The site on POX18, an oleate-induced peroxisomal protein of Candida maltosa, poses a problem of mixed chemistry: methionine and phenylalanine side chains lie among amides and lysines, so a binder meets nonpolar surface and groups that are costly to dehydrate side by side.

Target sequence: SVEVDGFNASPLFKELHEGLADKSKAEEAVKAVNAVIVITLKNKEGKEQSWVLDLKKAGTLAKVDGAAPKGDVQLILKDVDFVKLANNKVNGQKLFMNGKLKVKGNMMKATAIESVFKKLDPRPKL

Starting minibinder: SEEERKKILKETLEAAQSEVMMELRDGKISKETAIAALRALIRIAEANGLPKLAEDFKKFADGFIETLEELEAEQ

Backbone model:
Amino acid sequence: SVEVDGFNASPLFKELHEGLADKSKAEEAVKAVNAVIVITLKNKEGKEQSWVLDLKKAGTLAKVDGAAPKGDVQLILKDVDFVKLANNKVNGQKLFMNGKLKVKGNMMKATAIESVFKKLDPRPKL
Amino acid sequence: SEEERKKILKETLEAAQSEVMMELRDGKISKETAIAALRALIRIAEANGLPKLAEDFKKFADGFIETLEELEAEQ
Repeated sequence: SVEVDGFNASPLFKELHEGLADKSKAEEAVKAVNAVIVITLKNKEGKEQSWVLDLKKAGTLAKVDGAAPKGDVQLILKDVDFVKLANNKVNGQKLFMNGKLKVKGNMMKATAIESVFKKLDPRPKL
Repeated sequence: SEEERKKILKETLEAAQSEVMMELRDGKISKETAIAALRALIRIAEANGLPKLAEDFKKFADGFIETLEELEAEQ
């Protein structure tokens, strides 16, 4: 399971995981991104959790059990800010410039995450 | 090989872009210097047969300029 209690991002990760179960969508995402993206979130209670979005080979999303791998890029931010980013309520460059998004690694691959959400989260935005 | 050379160059240019953005955030360079550096990276990518990377860099730079205007308007 990719859902973690205490994280507002859990429903989004569920949708991404289910979307990537479609092999056609997973292959398209791998071709478009060609990177391993590690997402590390901190919730209101101070708990940290990481997920690995493997869009280089496997086309999968998995919760990290243990130490987070390096990936091609790691995105480090608060759970609430990640949800805002995924819902297009704030752009990632603004979060980066304000210090709310820490990026380790390839920043070009970091920008692909917004496109991935658009393609793999079919839910209408309210 | 040519393929390997292009891969190494692409990785180098992406690292340079990341460094420019970190230096700007840390106040080590001005926004004008950062924009000039990003545009230089575009030209290097174009000159070396990496048109997709050049296009991606252009989109990044355009988004960055919009973000700076938004942040300045909030002051």

All structures and all shifts in binding described here are computational predictions, untested by experiment. The binder has 75 residues and faces the site with helices 1 and 3; residues numbered 91 or higher belong to the target. Each candidate is built on, and compared with, the best design so far, called the baseline.

F60L, in helix 3, is inferior by the score and is not kept. The binder's F60 lies against target Q93, M107, M108 and T111. Leucine preserves the backbone hydrogen bond to Q93 but packs only against M108 and T111, and binder S18 loses its hydrogen bond to the M107 backbone. The smaller side chain probably cannot span the surface that the ring covers.

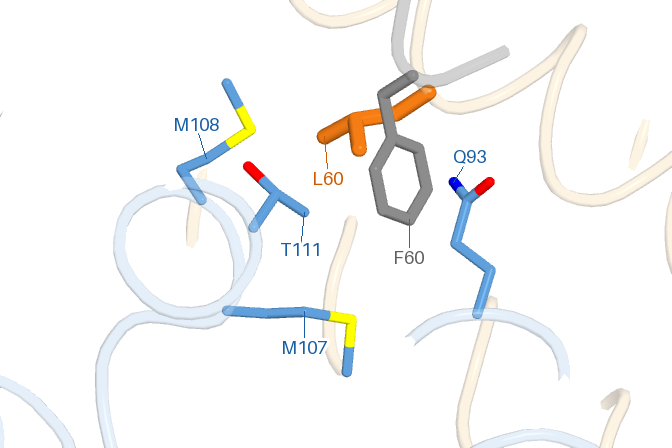
F60L is shown with the old side chain in gray, the new one in orange, and target Q93, M107, M108 and T111 in blue. Throughout, dashed lines are the polar contacts of just the one model drawn; some don't hold up in repeat predictions, and the text doesn't count them.

Q17V/G63V is far superior by the score and becomes the baseline. In helix 1, valine replaces glutamine against target M108, a plausibly better match for a nonpolar methionine. In helix 3, V63 rests on Q93, which glycine only grazes. Binder M21 also gains contact with Q93, and R25 with M97. This comparison cannot divide the credit between the two changes.

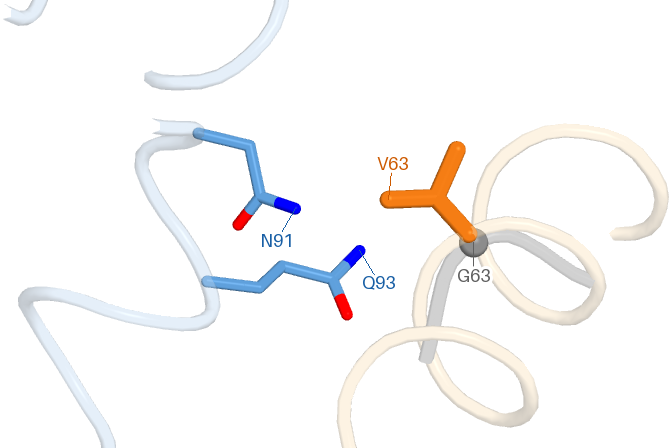
G63V is shown beside target N91 and Q93.

By the score, E14N/F60M is far inferior, and the baseline stands. Beforehand, binder E14 hydrogen-bonds to N106 in a target loop and touches M108, while F60 covers Q93, M107, M108 and T111. The candidate cannot be placed reliably on the target, so no new contacts are available to explain the loss or assign it to either change.

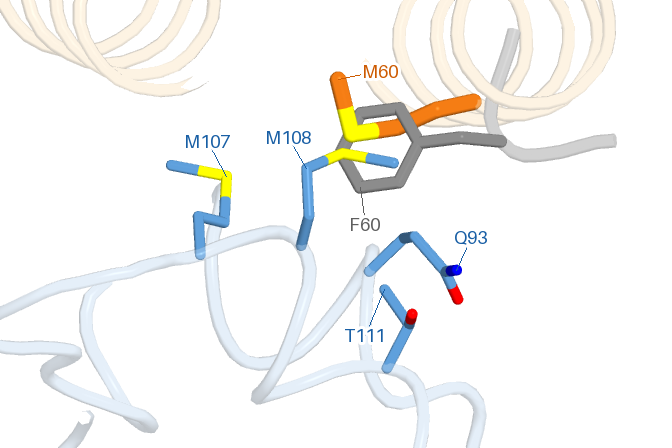
F60M is shown with target Q93, M107, M108 and T111.

V63E proves inferior by the score, so valine stays. Glutamate still lies against Q93 but brings its negative charge near target E114. The salt bridge from binder E70 to K94 disappears, as do the contacts of M21 with Q93 and R25 with M97. Charge repulsion in this particular arrangement may contribute to the decline.

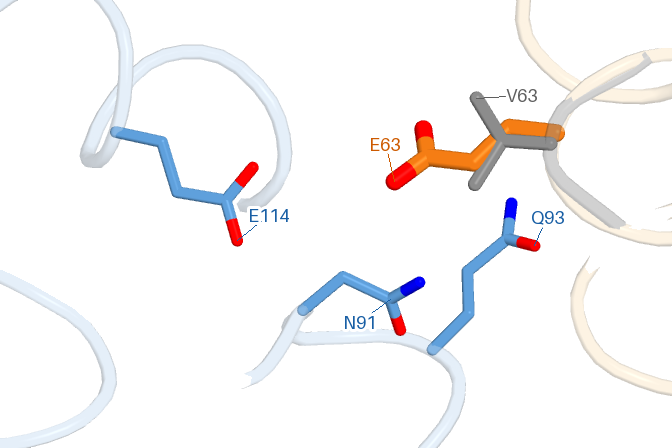
V63E appears with target N91, Q93 and E114.

S18T, in helix 1, is slightly superior by the score and is carried forward. Threonine retains serine's hydrogen bond to the backbone of target M107 and adds packing against that residue, while binder M22 comes into contact with F96. The extra methyl group likely fills a little space without sacrificing the hydroxyl.

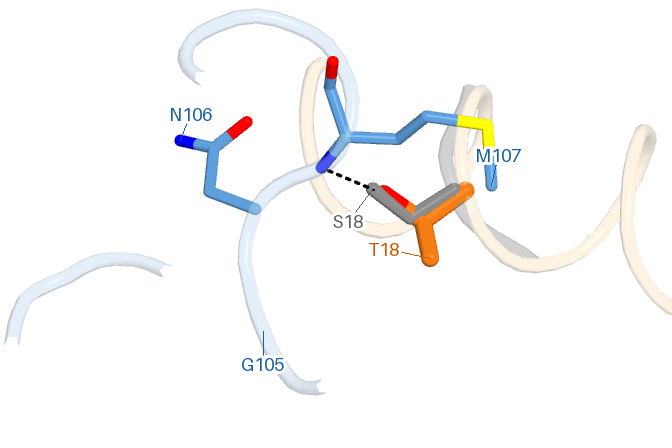
S18T is drawn beside target G105, N106 and M107.

M22H gives a candidate that is superior by the score, and it becomes the baseline. Methionine at this helix 1 position touches target F96 and the strand residue V103. Histidine stays against F96 and forms a hydrogen bond to the V103 backbone. A ring that offers both a flat face and a polar nitrogen may suit a spot where an aromatic side chain adjoins accessible backbone.

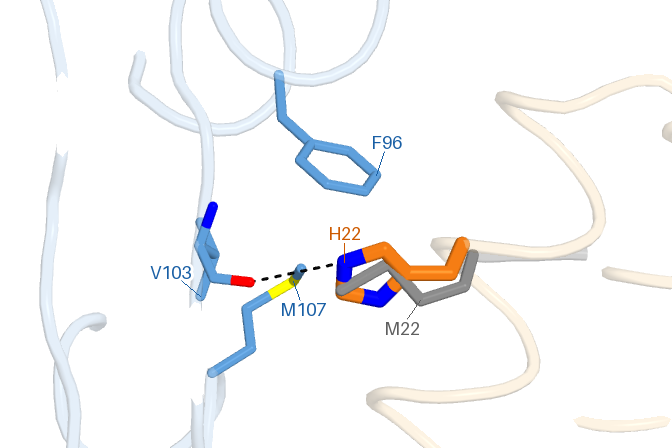
M22H is shown with target F96, V103 and M107.

L41A/F57M is level with the baseline by the score and is not adopted. Position 41, in helix 2, makes no lasting target contact as either residue. In helix 3, methionine takes over phenylalanine's contact with M108. Binder L53 reaches M108 as E14 leaves it, and H22 loses its hydrogen bond to V103. These shifts may offset one another, or may each matter little.

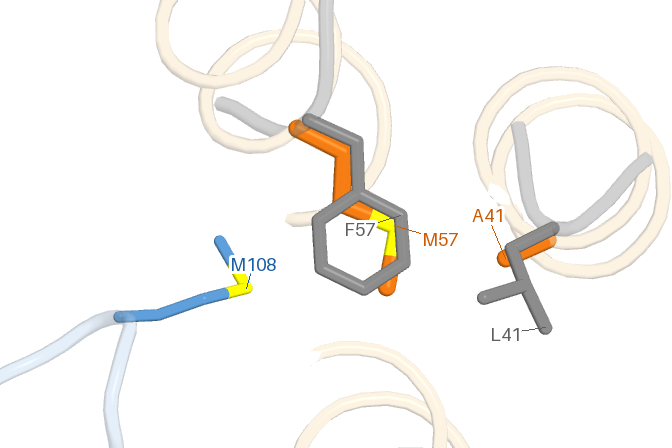
The view of L41A/F57M includes target M108.

With H22M/R25F, the design is inferior by the score, and both changes are discarded. M22 touches F96 and V103 but lacks histidine's hydrogen bond. F25 keeps arginine's contact with F96 and exchanges M97 for G99, while binder M21 and T67 no longer pack against Q93. Undoing the favorable M22H change probably explains some of the decline, leaving the effect of F25 uncertain.

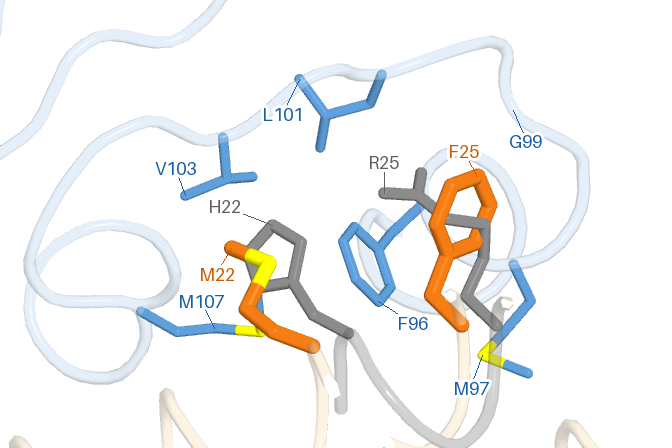
H22M/R25F is shown among target F96, M97, G99, L101, V103 and M107.

F64L is slightly superior by the score and joins the baseline. Both residues make a backbone hydrogen bond from helix 3 to target Q93, but leucine also packs against it. The branched side chain seems to fit beside this glutamine a little better than the ring does.

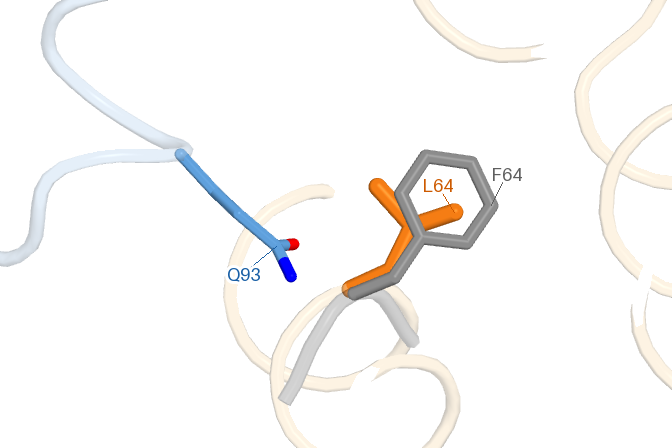
F64L is drawn next to target Q93.

V63G leaves the score essentially unchanged, and V63 is retained. Glycine only brushes Q93, and binder M21 and L64 also lose their packing there. That this costs so little suggests that Q17V supplies much of the gain from Q17V/G63V, although the surrounding sequence now differs.

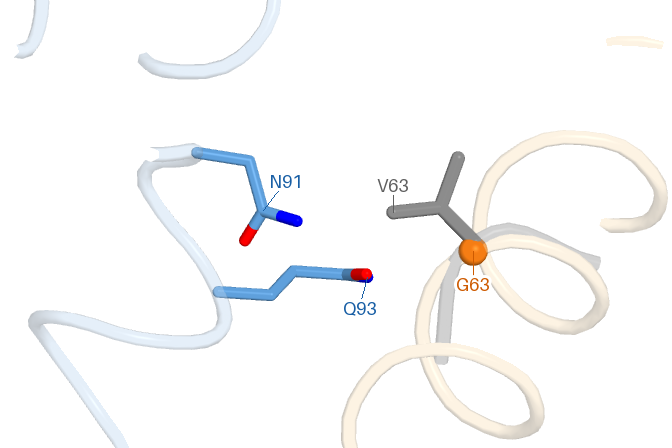
V63G appears beside target N91 and Q93.

F60T is probably inferior by the score and is set aside. The backbone hydrogen bond to Q93 survives, but threonine reproduces none of the ring's packing against Q93, M107, M108 and T111. Binder E14 also stops packing against N106, and L64 against Q93. Though uncertain, the outcome agrees with F60L in suggesting that this position needs broad nonpolar coverage.

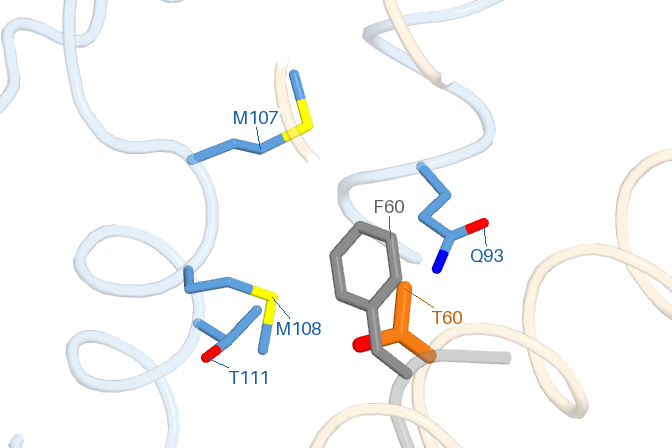
F60T is shown with target Q93, M107, M108 and T111.

By the score, M21I is comparable to the baseline, which keeps methionine. Isoleucine maintains the helix 1 contacts with target F96 and M107 but gives up Q93, and binder L64 loses its packing against Q93 too. The nonpolar partners may be the ones that matter at position 21.

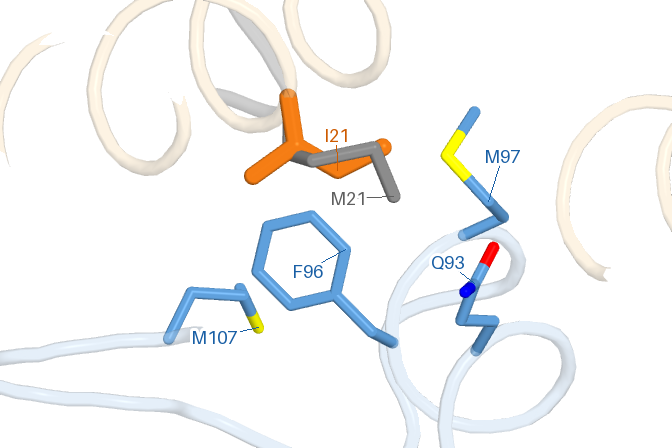
M21I is drawn with target Q93, F96, M97 and M107.

R25K/T67V is neither superior nor inferior by the score and is not carried forward. Lysine, like arginine, lies along F96 and M97, presumably through its aliphatic stem. Valine keeps threonine's contacts with Q93 and K94 but has no hydroxyl to hydrogen-bond with N91. Binder H22 gains M107, while M21 and L64 lose packing against Q93. The bond to N91 appears dispensable in this setting.

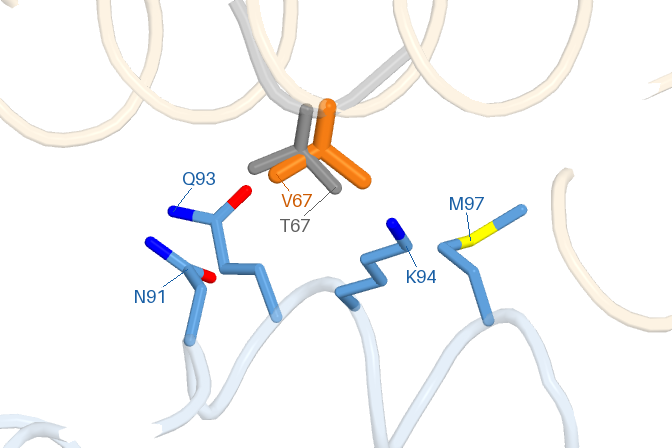
T67V is shown near target N91, Q93, K94 and M97.

V63E/L71M is on a par with the baseline by the score, and neither change is kept. E63 stays against Q93 and adds a hydrogen bond to N91, this time with no close approach to E114. M71 touches K94 and M97 as leucine does. The E70 salt bridge and the M21 contact with Q93 are lost again. The glutamate's different surroundings may explain why it is tolerated here, but L71M and the newer baseline could also contribute.

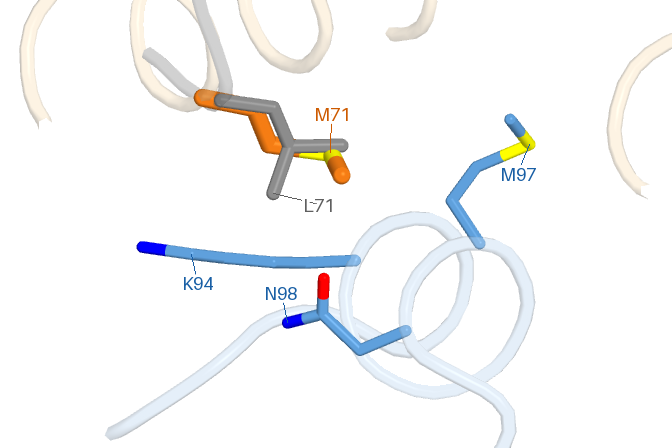
L71M appears with target K94, M97 and N98.

M21L/T67A makes no appreciable difference to the score, so the baseline holds. Leucine keeps F96 and M107 but not Q93; alanine keeps Q93 and K94 but not the hydrogen bond to N91. Among other shifts, binder V63 gains a backbone hydrogen bond to N91 and L68 reaches M97, which may compensate.

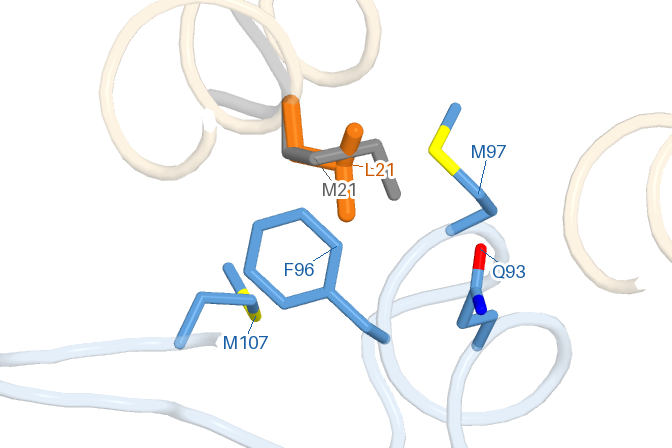
M21L is shown with target Q93, F96, M97 and M107.

E14D is about equivalent by the score, and glutamate remains. Aspartate makes the same hydrogen bond to target N106 and the same contacts with N106 and M108, so the shorter acid apparently reaches far enough.

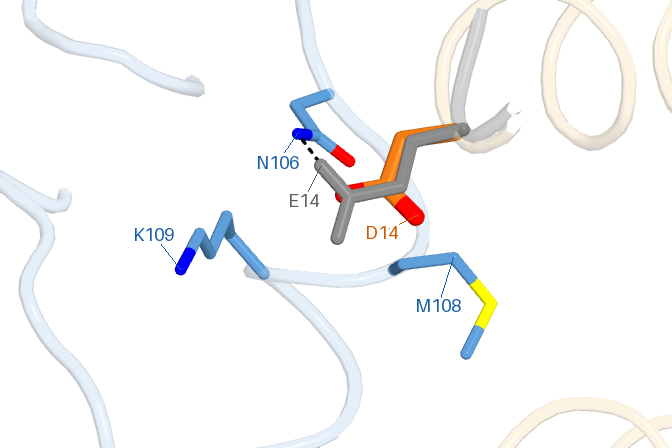
E14D is drawn beside target N106, M108 and K109.

The best design overall carries Q17V/S18T/M22H/G63V/F64L. It is far superior to the start by the score, and its interface is predicted with confidence.

Final sequence: SEEERKKILKETLEAAVTEVMHELRDGKISKETAIAALRALIRIAEANGLPKLAEDFKKFADVLIETLEELEAEQ

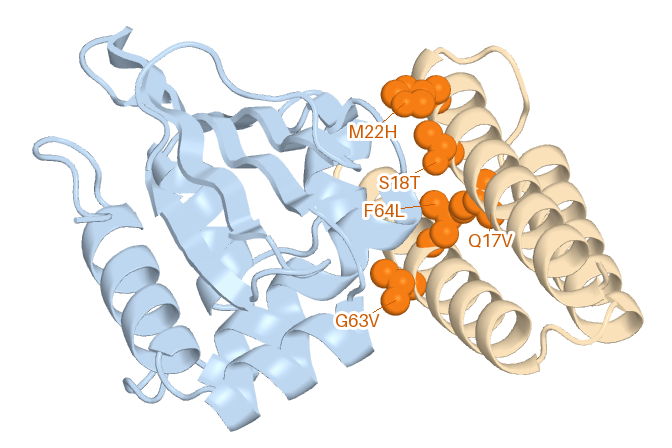
The whole final complex is shown with the target in pale blue, the binder in pale orange, and side chains that differ from the start as orange spheres.

The predictions favor a binder that covers target F96, M107 and M108 with nonpolar surface and offers polar groups to the backbone and amides nearby. On helix 3, F60 appears central, spanning Q93, M107, M108 and T111, and leucine is slightly preferred to phenylalanine at 64. On helix 1, the favored set is a small hydrophobic residue at 17, although valine is never tested alone; threonine at 18, to hydrogen-bond and pack with M107; a medium-sized hydrophobic residue at 21; and histidine at 22, against F96. The histidine's hydrogen bond to V103 is absent from the final model, so the reason for that preference remains tentative.

Around this core, either acid at binder position 14 serves target N106, and E70 and E74 form salt bridges with K94, though neither is varied. Position 63 tolerates glycine, and positions 25, 57, 67 and 71 accept modest substitutions within paired changes. The predictions argue against shrinking F60, returning H22 to methionine, or placing a negative charge where it comes close to target E114.